Engineer: The target is a GIY-YIG domain-containing protein from Methanobacteriaceae: MKGNKMEIPDKGNYCLIIKMKNDCTIKIGAKGNIDFKKGYYVYVGSALGTLSNRIKRHLSNDKKKHWHVDYLLLNKNTEIKEVIYTYCTKKIECNIAYNIQEDATNYIESFGCSDCKCMSHLYYFNNYTDALNSSINSYKKINYKPYTWF

The starting design is a 64-residue minibinder: QREANLSPEERERRRERHREMKLELGEQSRALLAAASEAGEGKEALEAIRRFFERLFEELDAQQ

Here is the predicted structure of the unmutated complex.
């Protein structure tokens, strides 16, 4: 056998770069009605099971509303424009969120924070370029390799 | 677009080049925005740079 190739476990962390096409109000489960501005939102998540399947689920419209982010993603005004992710068997989600928070214009308080200590997993940017760069650099700052899905 | 006629290996090489270009374009945009901000460019000029790169990202993604 030519060389021993190590497979990278399909586990890790991801940033969904979500375009909000129009200002709108969305009911986010038990959090109730939340006002969203036109622009870009970055959602930070992790997948301890299967990273690729989790990302595919977020991209699909054929799913039930289970997480806060599901209510956002199933709304007609949203579109995932990119996914920036890294492979990691450690749960670094809050480190990533903290790095993005430093660049974000605003955030949605306590969004997606049911089982971690982060202030939020959903951050707002006025433009795509800043959302993309913040997501990429959120991994680079802690020496993880960023990948793009698209 | 001629992507449908590519072998699986050719498609993977194109996807990898696409990812590399996007990461490089991201770094170029960050560097330019930092330099323009340091030079004292106003908010409108910085926003124009952001919109320029957003169009480049859109064009890059359309090549898939």
């Amino acid at each position: 056998m030519k060389g021993n190739k190590m497979e990278i476990p399909d586990k890790g962390n991801y940033c969904l770069i979500i375009k909000m096409k129009n200002d709108c109000t969305i009911k986010i489960g038990a959090k109730g009605n939340i006002d969203f501005k036109k622009g870009y939102y970055v959602y930070v998540g992790s997948a301890l099971g299967t990273l690729s399947n989790r990302i595919k689920r977020h991209l699909s419209n054929d799913k039930k509303k289970h997480w806060h982010v599901d209510y956002l993603l199933l709304n007609k005004n949203t579109e995932i424009k990119e996914v920036i992710y890294t492979y990691c068997t450690k749960k670094i989600e809050c480190n990533i969120a903290y790095n993005i928070q430093e660049d974000a214009t605003n955030y949605i308080e306590s969004f997606g924070c049911s089982d971690c200590k982060c202030m939020s997993h959903l951050y707002y940017f006025n433009n795509y370029t800043d959302a993309l760069n913040s997501s990429i650099n959120s991994y680079k700052k802690i020496n993880y390799k960023p990948y793009t899905w698209f | 677009q001629r992507e449908a006629n590519l072998s699986p290996e050719e498609r993977e090489r194109r996807r990898e080049r696409h990812r590399e270009m996007k990461l490089e374009l991201g770094e170029q945009s960050r560097a330019l925005l930092a330099a323009a901000s340091e030079a004292g460019e106003g908010k409108e000029a910085l926003e124009a740079i952001r919109r320029f790169f957003e169009r480049l990202f859109e064009e890059l993604d359309a090549q898939q």

How does it sit?

Analyst: Every structure and outcome here is a computed prediction, with no assay behind it. On the binder's first helix, Lys22 forms a salt bridge with target Glu82, Leu23 rests against target Ile136 and Pro146, and Ser29 hydrogen-bonds to target Asn133. On its second, Arg50, Glu54 and Phe57 cover the target's stretch from Asn127 to Leu132, where a loop becomes a helix. Mutations are always in the binder, made on the best design so far, the template.

Engineer: Is Phe57→Trp with Gln64→Met bad news for binding?

Analyst: No, the prediction is neither good nor bad, so the template stays. Trp57 covers target Tyr128, Thr129 and Leu132 as phenylalanine does, suggesting room for a larger ring. Met64 keeps the contact with target Phe150.

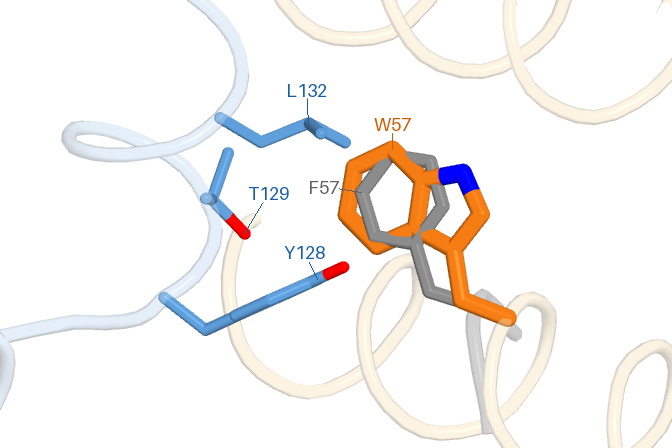
Phe57→Trp beside target Tyr128, Thr129 and Leu132, with the old side chain gray, the new orange and target residues blue. Dashes in these pictures mark polar contacts in a single prediction; the description keeps to bonds found in a majority of the models.

Engineer: Judge the Arg50→Phe mutant: does binding drop?

Analyst: Yes, predicted binding drops sharply. Arg50 lies against target Asn127 and Thr129 and pairs with target Asp130. The mutant cannot be placed reliably, but a bulky hydrophobic ring probably suits this polar patch poorly.

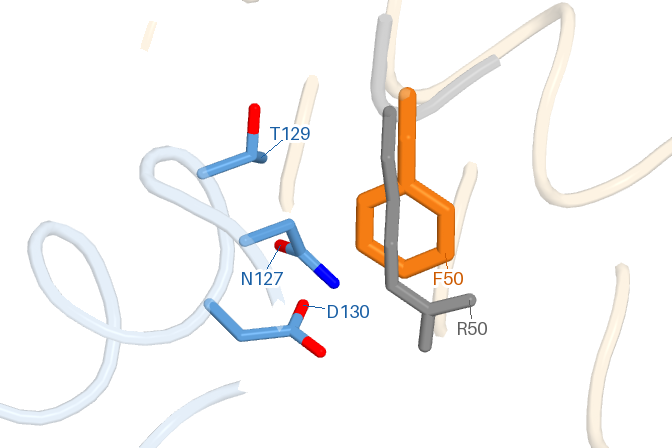
Arg50→Phe, overlaid on the template's pose, near target Asn127, Thr129 and Asp130.

Engineer: Comment on whether Lys22→Arg with Leu33→Ile favours or disfavours binding.

Analyst: It strongly disfavours predicted binding. Lys22 reaches target Glu82, Thr148 and Phe150, while Leu33 only grazes target Thr129 and Asp130. Both changes look conservative, yet no dependable pose emerges, and neither can be blamed alone.

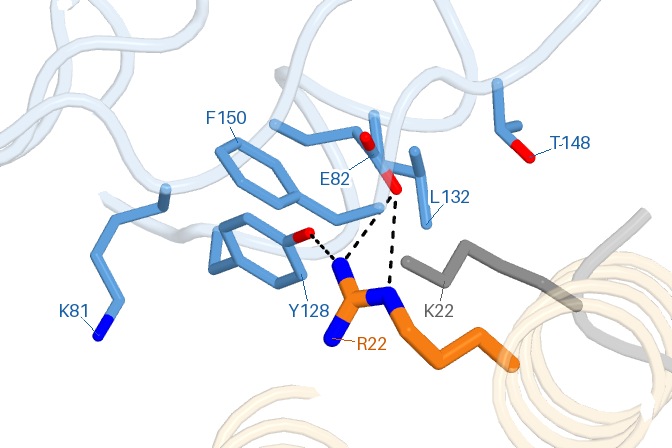
Lys22→Arg among target Glu82, Thr148 and Phe150.

Engineer: Are Met21→Leu, Glu44→Ala and Arg51→Glu bad news together?

Analyst: No, they're good news in the prediction, and this becomes the template. None holds a steady target contact before or after, so direct contacts don't explain the gain. Elsewhere, binder Glu54's backbone gains a hydrogen bond to target Thr129, and Lys22 loses one to target Phe150.

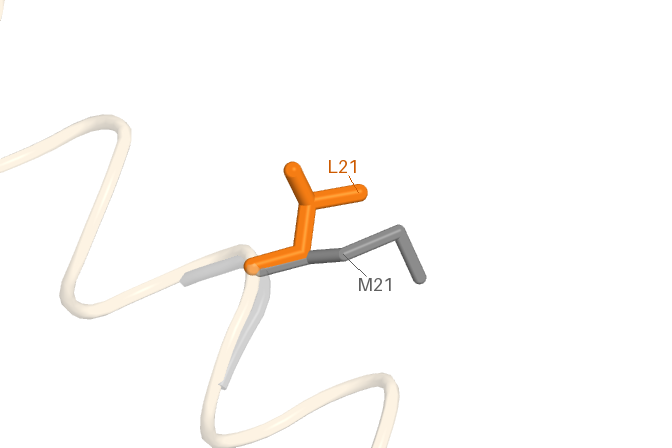
Met21→Leu, with no target residue close enough to draw.

Engineer: Does binding drop with Arg19→His, Lys22→Leu and Arg50→Gln?

Analyst: Yes, it is predicted to drop steeply, and the pose is uncertain. In the template, Arg19 leans on target Tyr147 and Thr148, while Lys22 and Arg50 pair with target Glu82 and Asp130. Removing the charges behind both salt bridges is a plausible cause.

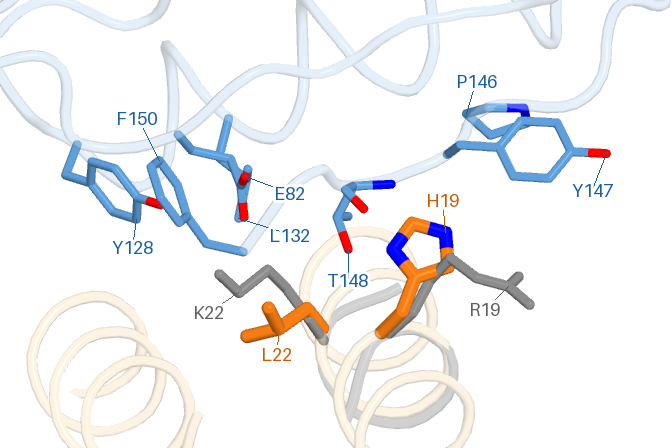
Arg19→His and Lys22→Leu, overlaid on the template's pose, near target Glu82, Tyr147 and Thr148.

Engineer: Does Glu47→Gln favour or disfavour binding?

Analyst: It does neither, as modelled. Both side chains merely brush target Asn127, so the charge seems dispensable. The template keeps Glu47.

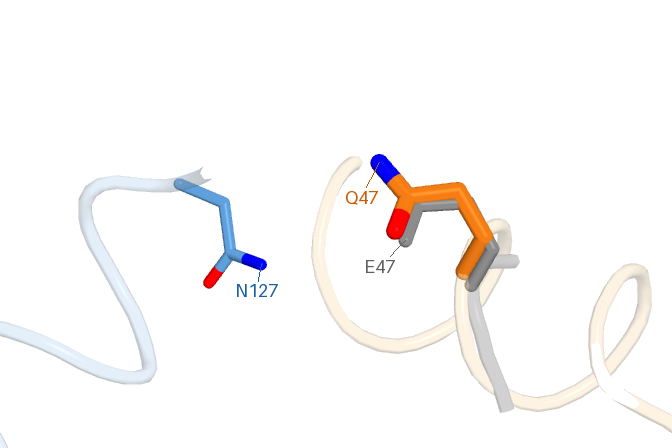
Glu47→Gln beside target Asn127.

Engineer: Is Phe53→Met with Phe57→Leu bad news?

Analyst: Yes, very bad news for expected binding. Phe57 covers target Tyr128, Thr129 and Leu132, and Phe53 skims target Thr129. Losing both rings may leave that surface poorly covered, though there is no trustworthy pose to check.

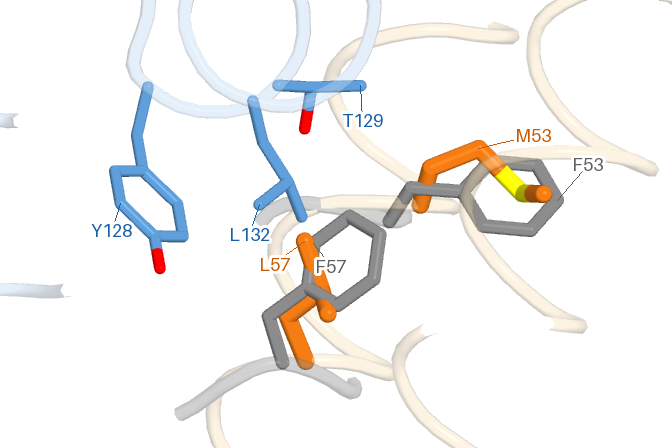
Phe53→Met and Phe57→Leu facing target Tyr128, Thr129 and Leu132.

Engineer: Judge Leu33→Ile, Arg50→Glu and Glu54→Thr: does binding drop?

Analyst: Yes, computed binding plunges, leaving no clear placement. Glu50 would put a negative charge by target Asp130, and Thr54 may miss glutamate's contacts with target Tyr40 and Tyr128. Leu33 has little contact, but its mutation could contribute too.

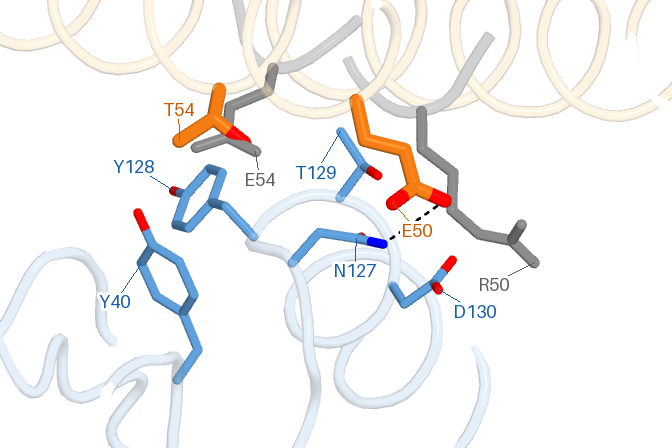
Arg50→Glu and Glu54→Thr near target Tyr40, Tyr128 and Asp130.

Engineer: Comment on whether Lys43→Pro with Glu54→Asp favours binding.

Analyst: It favours predicted binding, and both enter the template. Asp54 gives up glutamate's hydrogen bond to target Tyr40 but bonds to target Asn127 and Thr129, and to the backbone of target Tyr128 and Thr129. The shorter carboxylate appears to cap the start of the target helix, where backbone amides lack partners. Position 43 has no steady contact either way, though proline may also contribute.

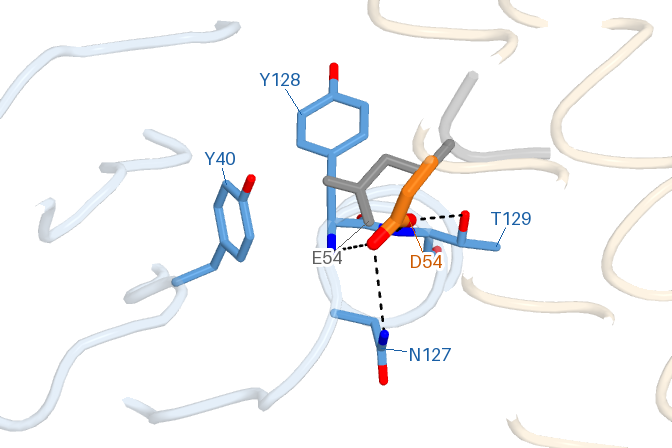
Glu54→Asp with target Tyr40, Asn127, Tyr128 and Thr129.

Engineer: Are Ser29→Asn, Phe57→Tyr and Gln64→Ala bad news?

Analyst: Yes, the predicted loss is large. Position 29's hydrogen bond moves from target Asn133 to Thr129, and Ala64 loses a faint touch on target Phe150. Tyr57 keeps the same partners, although its hydroxyl may be costly to bury. Their effects can't be separated.

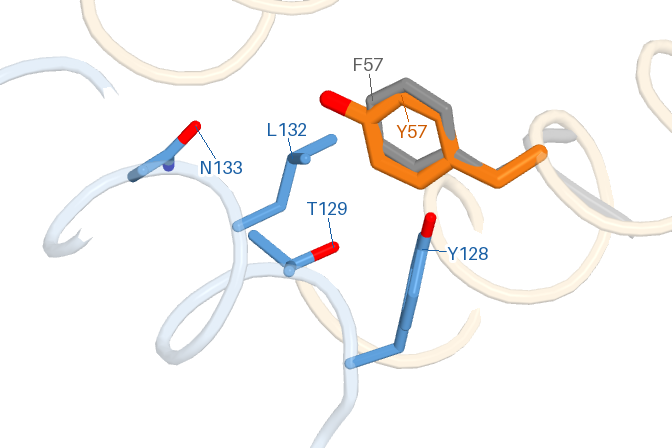
Phe57→Tyr against target Tyr128, Thr129 and Leu132.

Engineer: Judge the Gly26→Ala mutant: does binding drop?

Analyst: No, modelled binding climbs, and Ala26 joins the template. Glycine offers a backbone hydrogen bond to target Asn133, whereas alanine nestles against target Leu132. Its methyl probably fills a small gap, and alanine also favours a helix more than glycine does.

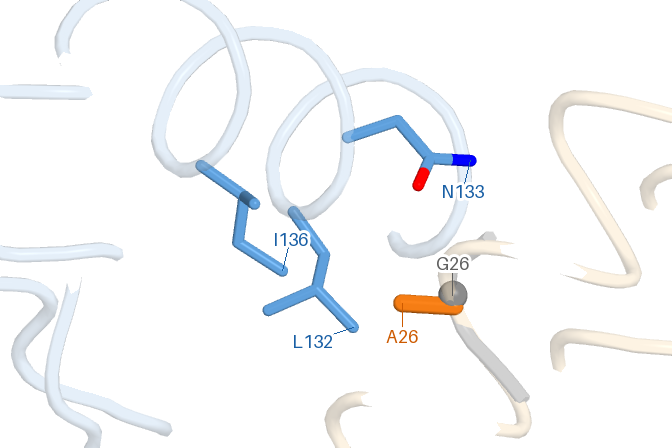
Gly26→Ala beside target Leu132, Asn133 and Ile136.

Engineer: Does Arg30→Gly favour or disfavour binding?

Analyst: Neither, by prediction, so Arg30 stays. In this template it only grazes target Asn133 and Asn137, and glycine still brushes the former, so there seems little to lose.

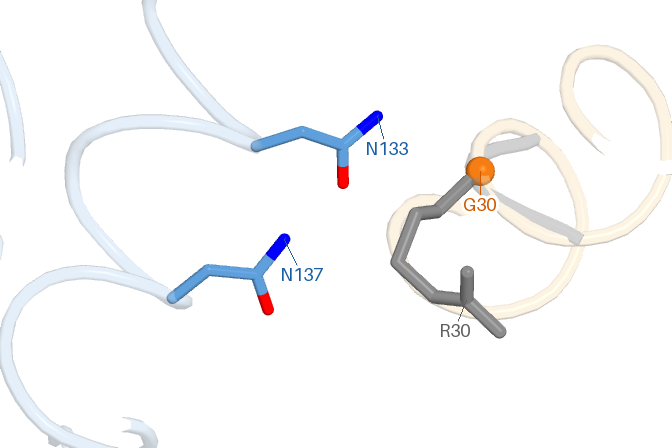
Arg30→Gly near target Asn133 and Asn137.

Engineer: Are Glu12→Asp, Glu47→Arg and Glu51→Met bad news?

Analyst: No, expected binding is about the same, and the template stands. Position 12 has no steady contact. Glu47's hydrogen bond and Glu51's light touch, both with target Asn127, disappear, suggesting neither matters much.

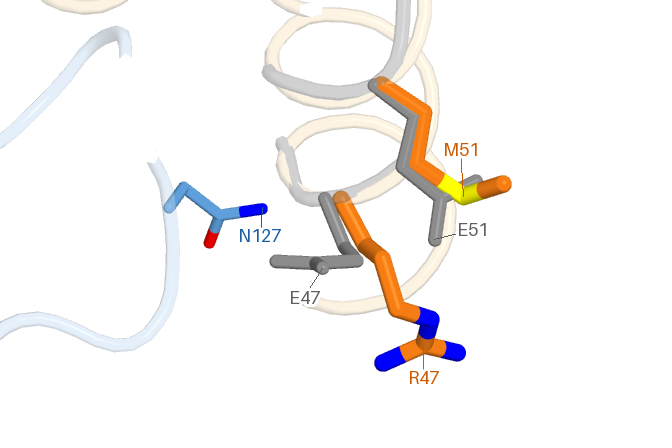
Glu47→Arg and Glu51→Met around target Asn127.

Engineer: Does binding drop with Glu12→Asp, Glu16→Asn and Ala26→Leu?

Analyst: Yes, it drops in the prediction. Positions 12 and 16 make no lasting contact. Leu26 reaches target Asn133 as well as Leu132, but binder Leu23 loses target Ile136 and Thr148, as though the added bulk props the helix away.

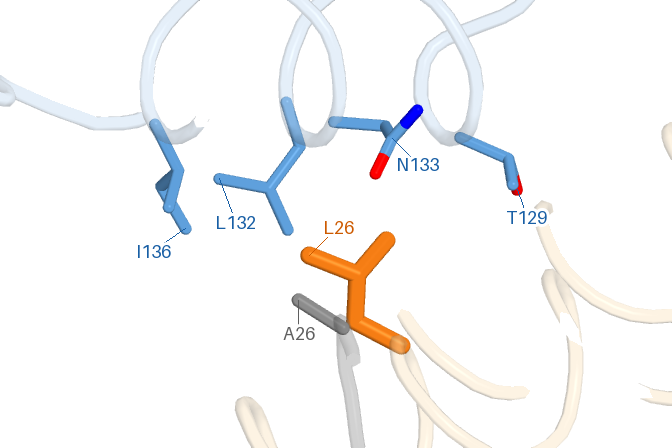
Ala26→Leu against target Leu132, Asn133 and Ile136.

Engineer: Comment on whether Glu16→Tyr with Arg19→Glu favours binding.

Analyst: It makes little predicted difference and isn't kept. Position 16 still lacks a steady partner, while position 19 trades contact with target Phe150 for hydrogen bonds and packing with target Thr148, apparently an even exchange.

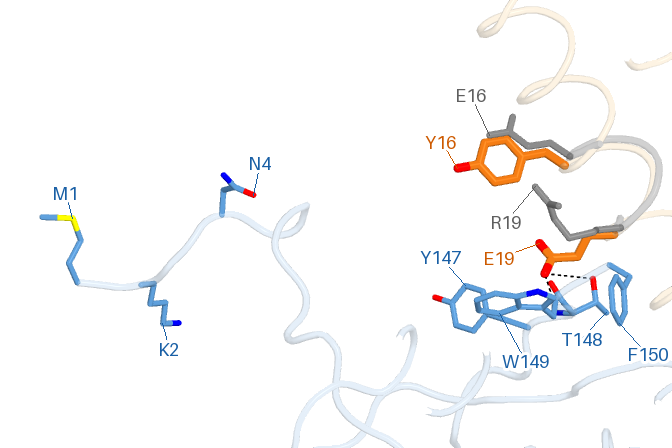
Glu16→Tyr and Arg19→Glu near target Thr148 and Phe150.

Engineer: Is Asp54→Pro with Phe57→Leu bad news?

Analyst: Yes, very bad news for computed binding. Each new residue touches only target Tyr128: Asp54's hydrogen bonds vanish, and position 57 loses target Thr129 and Leu132. Either loss could be responsible, and proline may also distort the binder's helix.

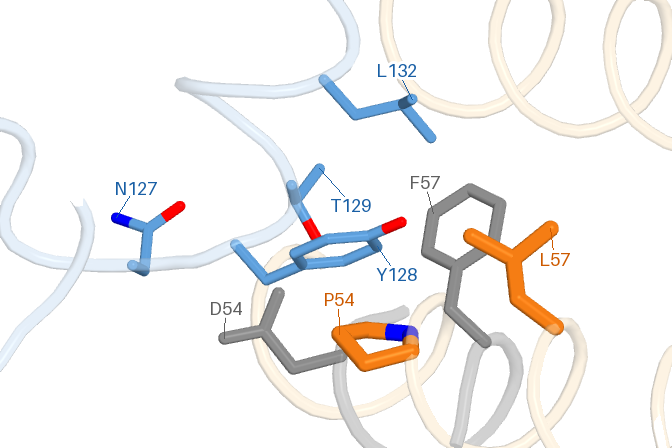
Asp54→Pro and Phe57→Leu with target Asn127, Tyr128, Thr129 and Leu132.

Engineer: Judge Arg50→Ser with Glu51→Ala: does binding drop?

Analyst: No, it is predicted to hold steady, and the template is unchanged. Ser50 stays against target Asn127 and replaces the salt bridge to target Asp130 with a hydrogen bond, while position 51 remains marginal. A small polar residue seems sufficient, at least in this template with Asp54.

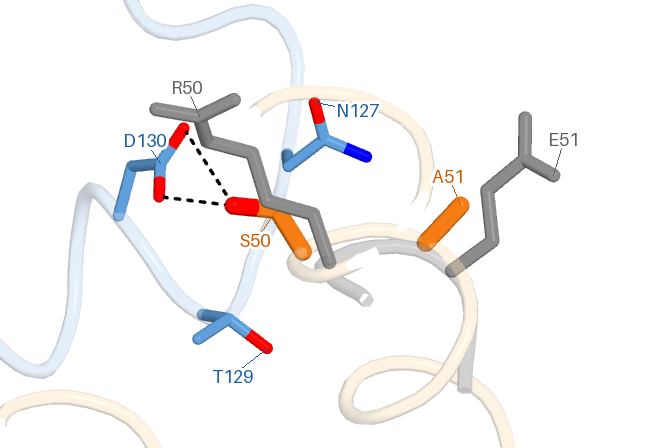
Arg50→Ser and Glu51→Ala beside target Asn127, Thr129 and Asp130.

Engineer: Do Arg19→His, Leu23→Tyr and Gln64→Glu favour or disfavour binding?

Analyst: They disfavour modelled binding. His19 hydrogen-bonds to target Thr148 and Phe150, and Tyr23 adds bonds to the target backbone from Pro146 to Thr148. However, Glu64 leaves target Phe150, Lys22 loses its bond to target Tyr128, and Ala26 loses target Leu132. Gripping the loop may come at the expense of sitting well on the helix.

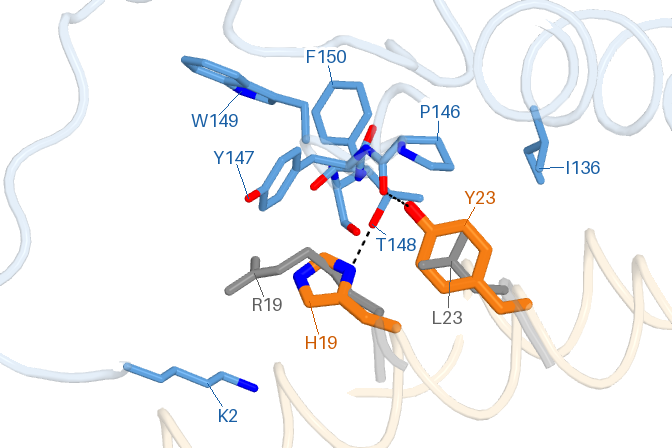
Arg19→His and Leu23→Tyr near target Ile136, Pro146, Thr148 and Phe150.

Engineer: Is Ala26→Phe bad news?

Analyst: Yes, predicted binding is far weaker. The ring lies on target Asn133, Ile136 and Asn137 instead of Leu132. Binder Lys22 loses its bond to target Tyr128, and Leu23 loses target Ile136. As with leucine, the space appears too small.

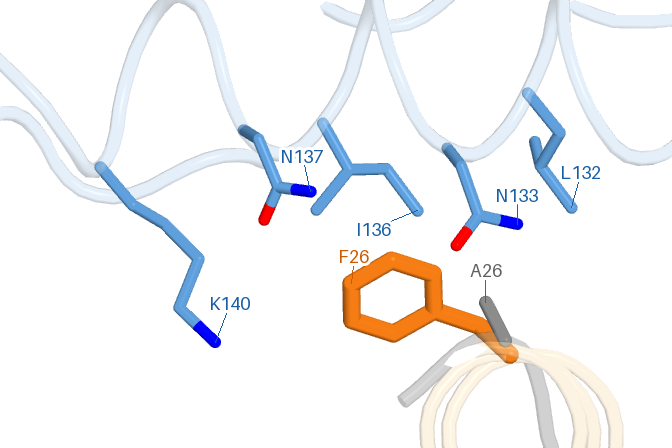
Ala26→Phe among target Leu132, Asn133, Ile136 and Asn137.

Engineer: Which design is best overall?

Analyst: The one carrying Met21→Leu, Gly26→Ala, Lys43→Pro, Glu44→Ala, Arg51→Glu and Glu54→Asp. It has a confidently modelled interface and is predicted to bind far better than the start: QREANLSPEERERRRERHRELKLELAEQSRALLAAASEAGEGPAALEAIREFFDRLFEELDAQQ

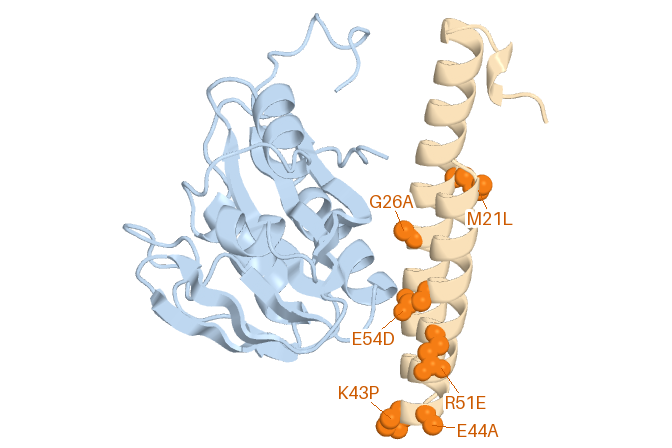
The final complex, with the target pale blue, the binder pale orange and side chains that differ from the start as orange spheres.

Engineer: What does this target want from a binder?

Analyst: The predictions favour a close fit to the target helix beginning at Tyr128: aspartate at binder position 54 to hydrogen-bond with its start, phenylalanine at 57 to cover its side, and alanine at 26 against target Leu132. Tryptophan also seems tolerated at 57. Position 50 suits a partner for target Asp130, either arginine or, in the later template, serine. The best design also keeps Lys22 paired with target Glu82, Leu23 on target Ile136, Ser29 bonded to target Asn133 and Phe53 on target Thr129, though none of those four is changed alone.

The predictions disfavour bulk at 26 and phenylalanine at 50. Combined mutants also cast doubt on glutamate or glutamine at 50, proline or threonine at 54, and leucine or tyrosine at 57. Extra hydrogen bonds to the target's terminal loop bring no predicted gain in the mutants at position 19, so the fit against the helix comes first.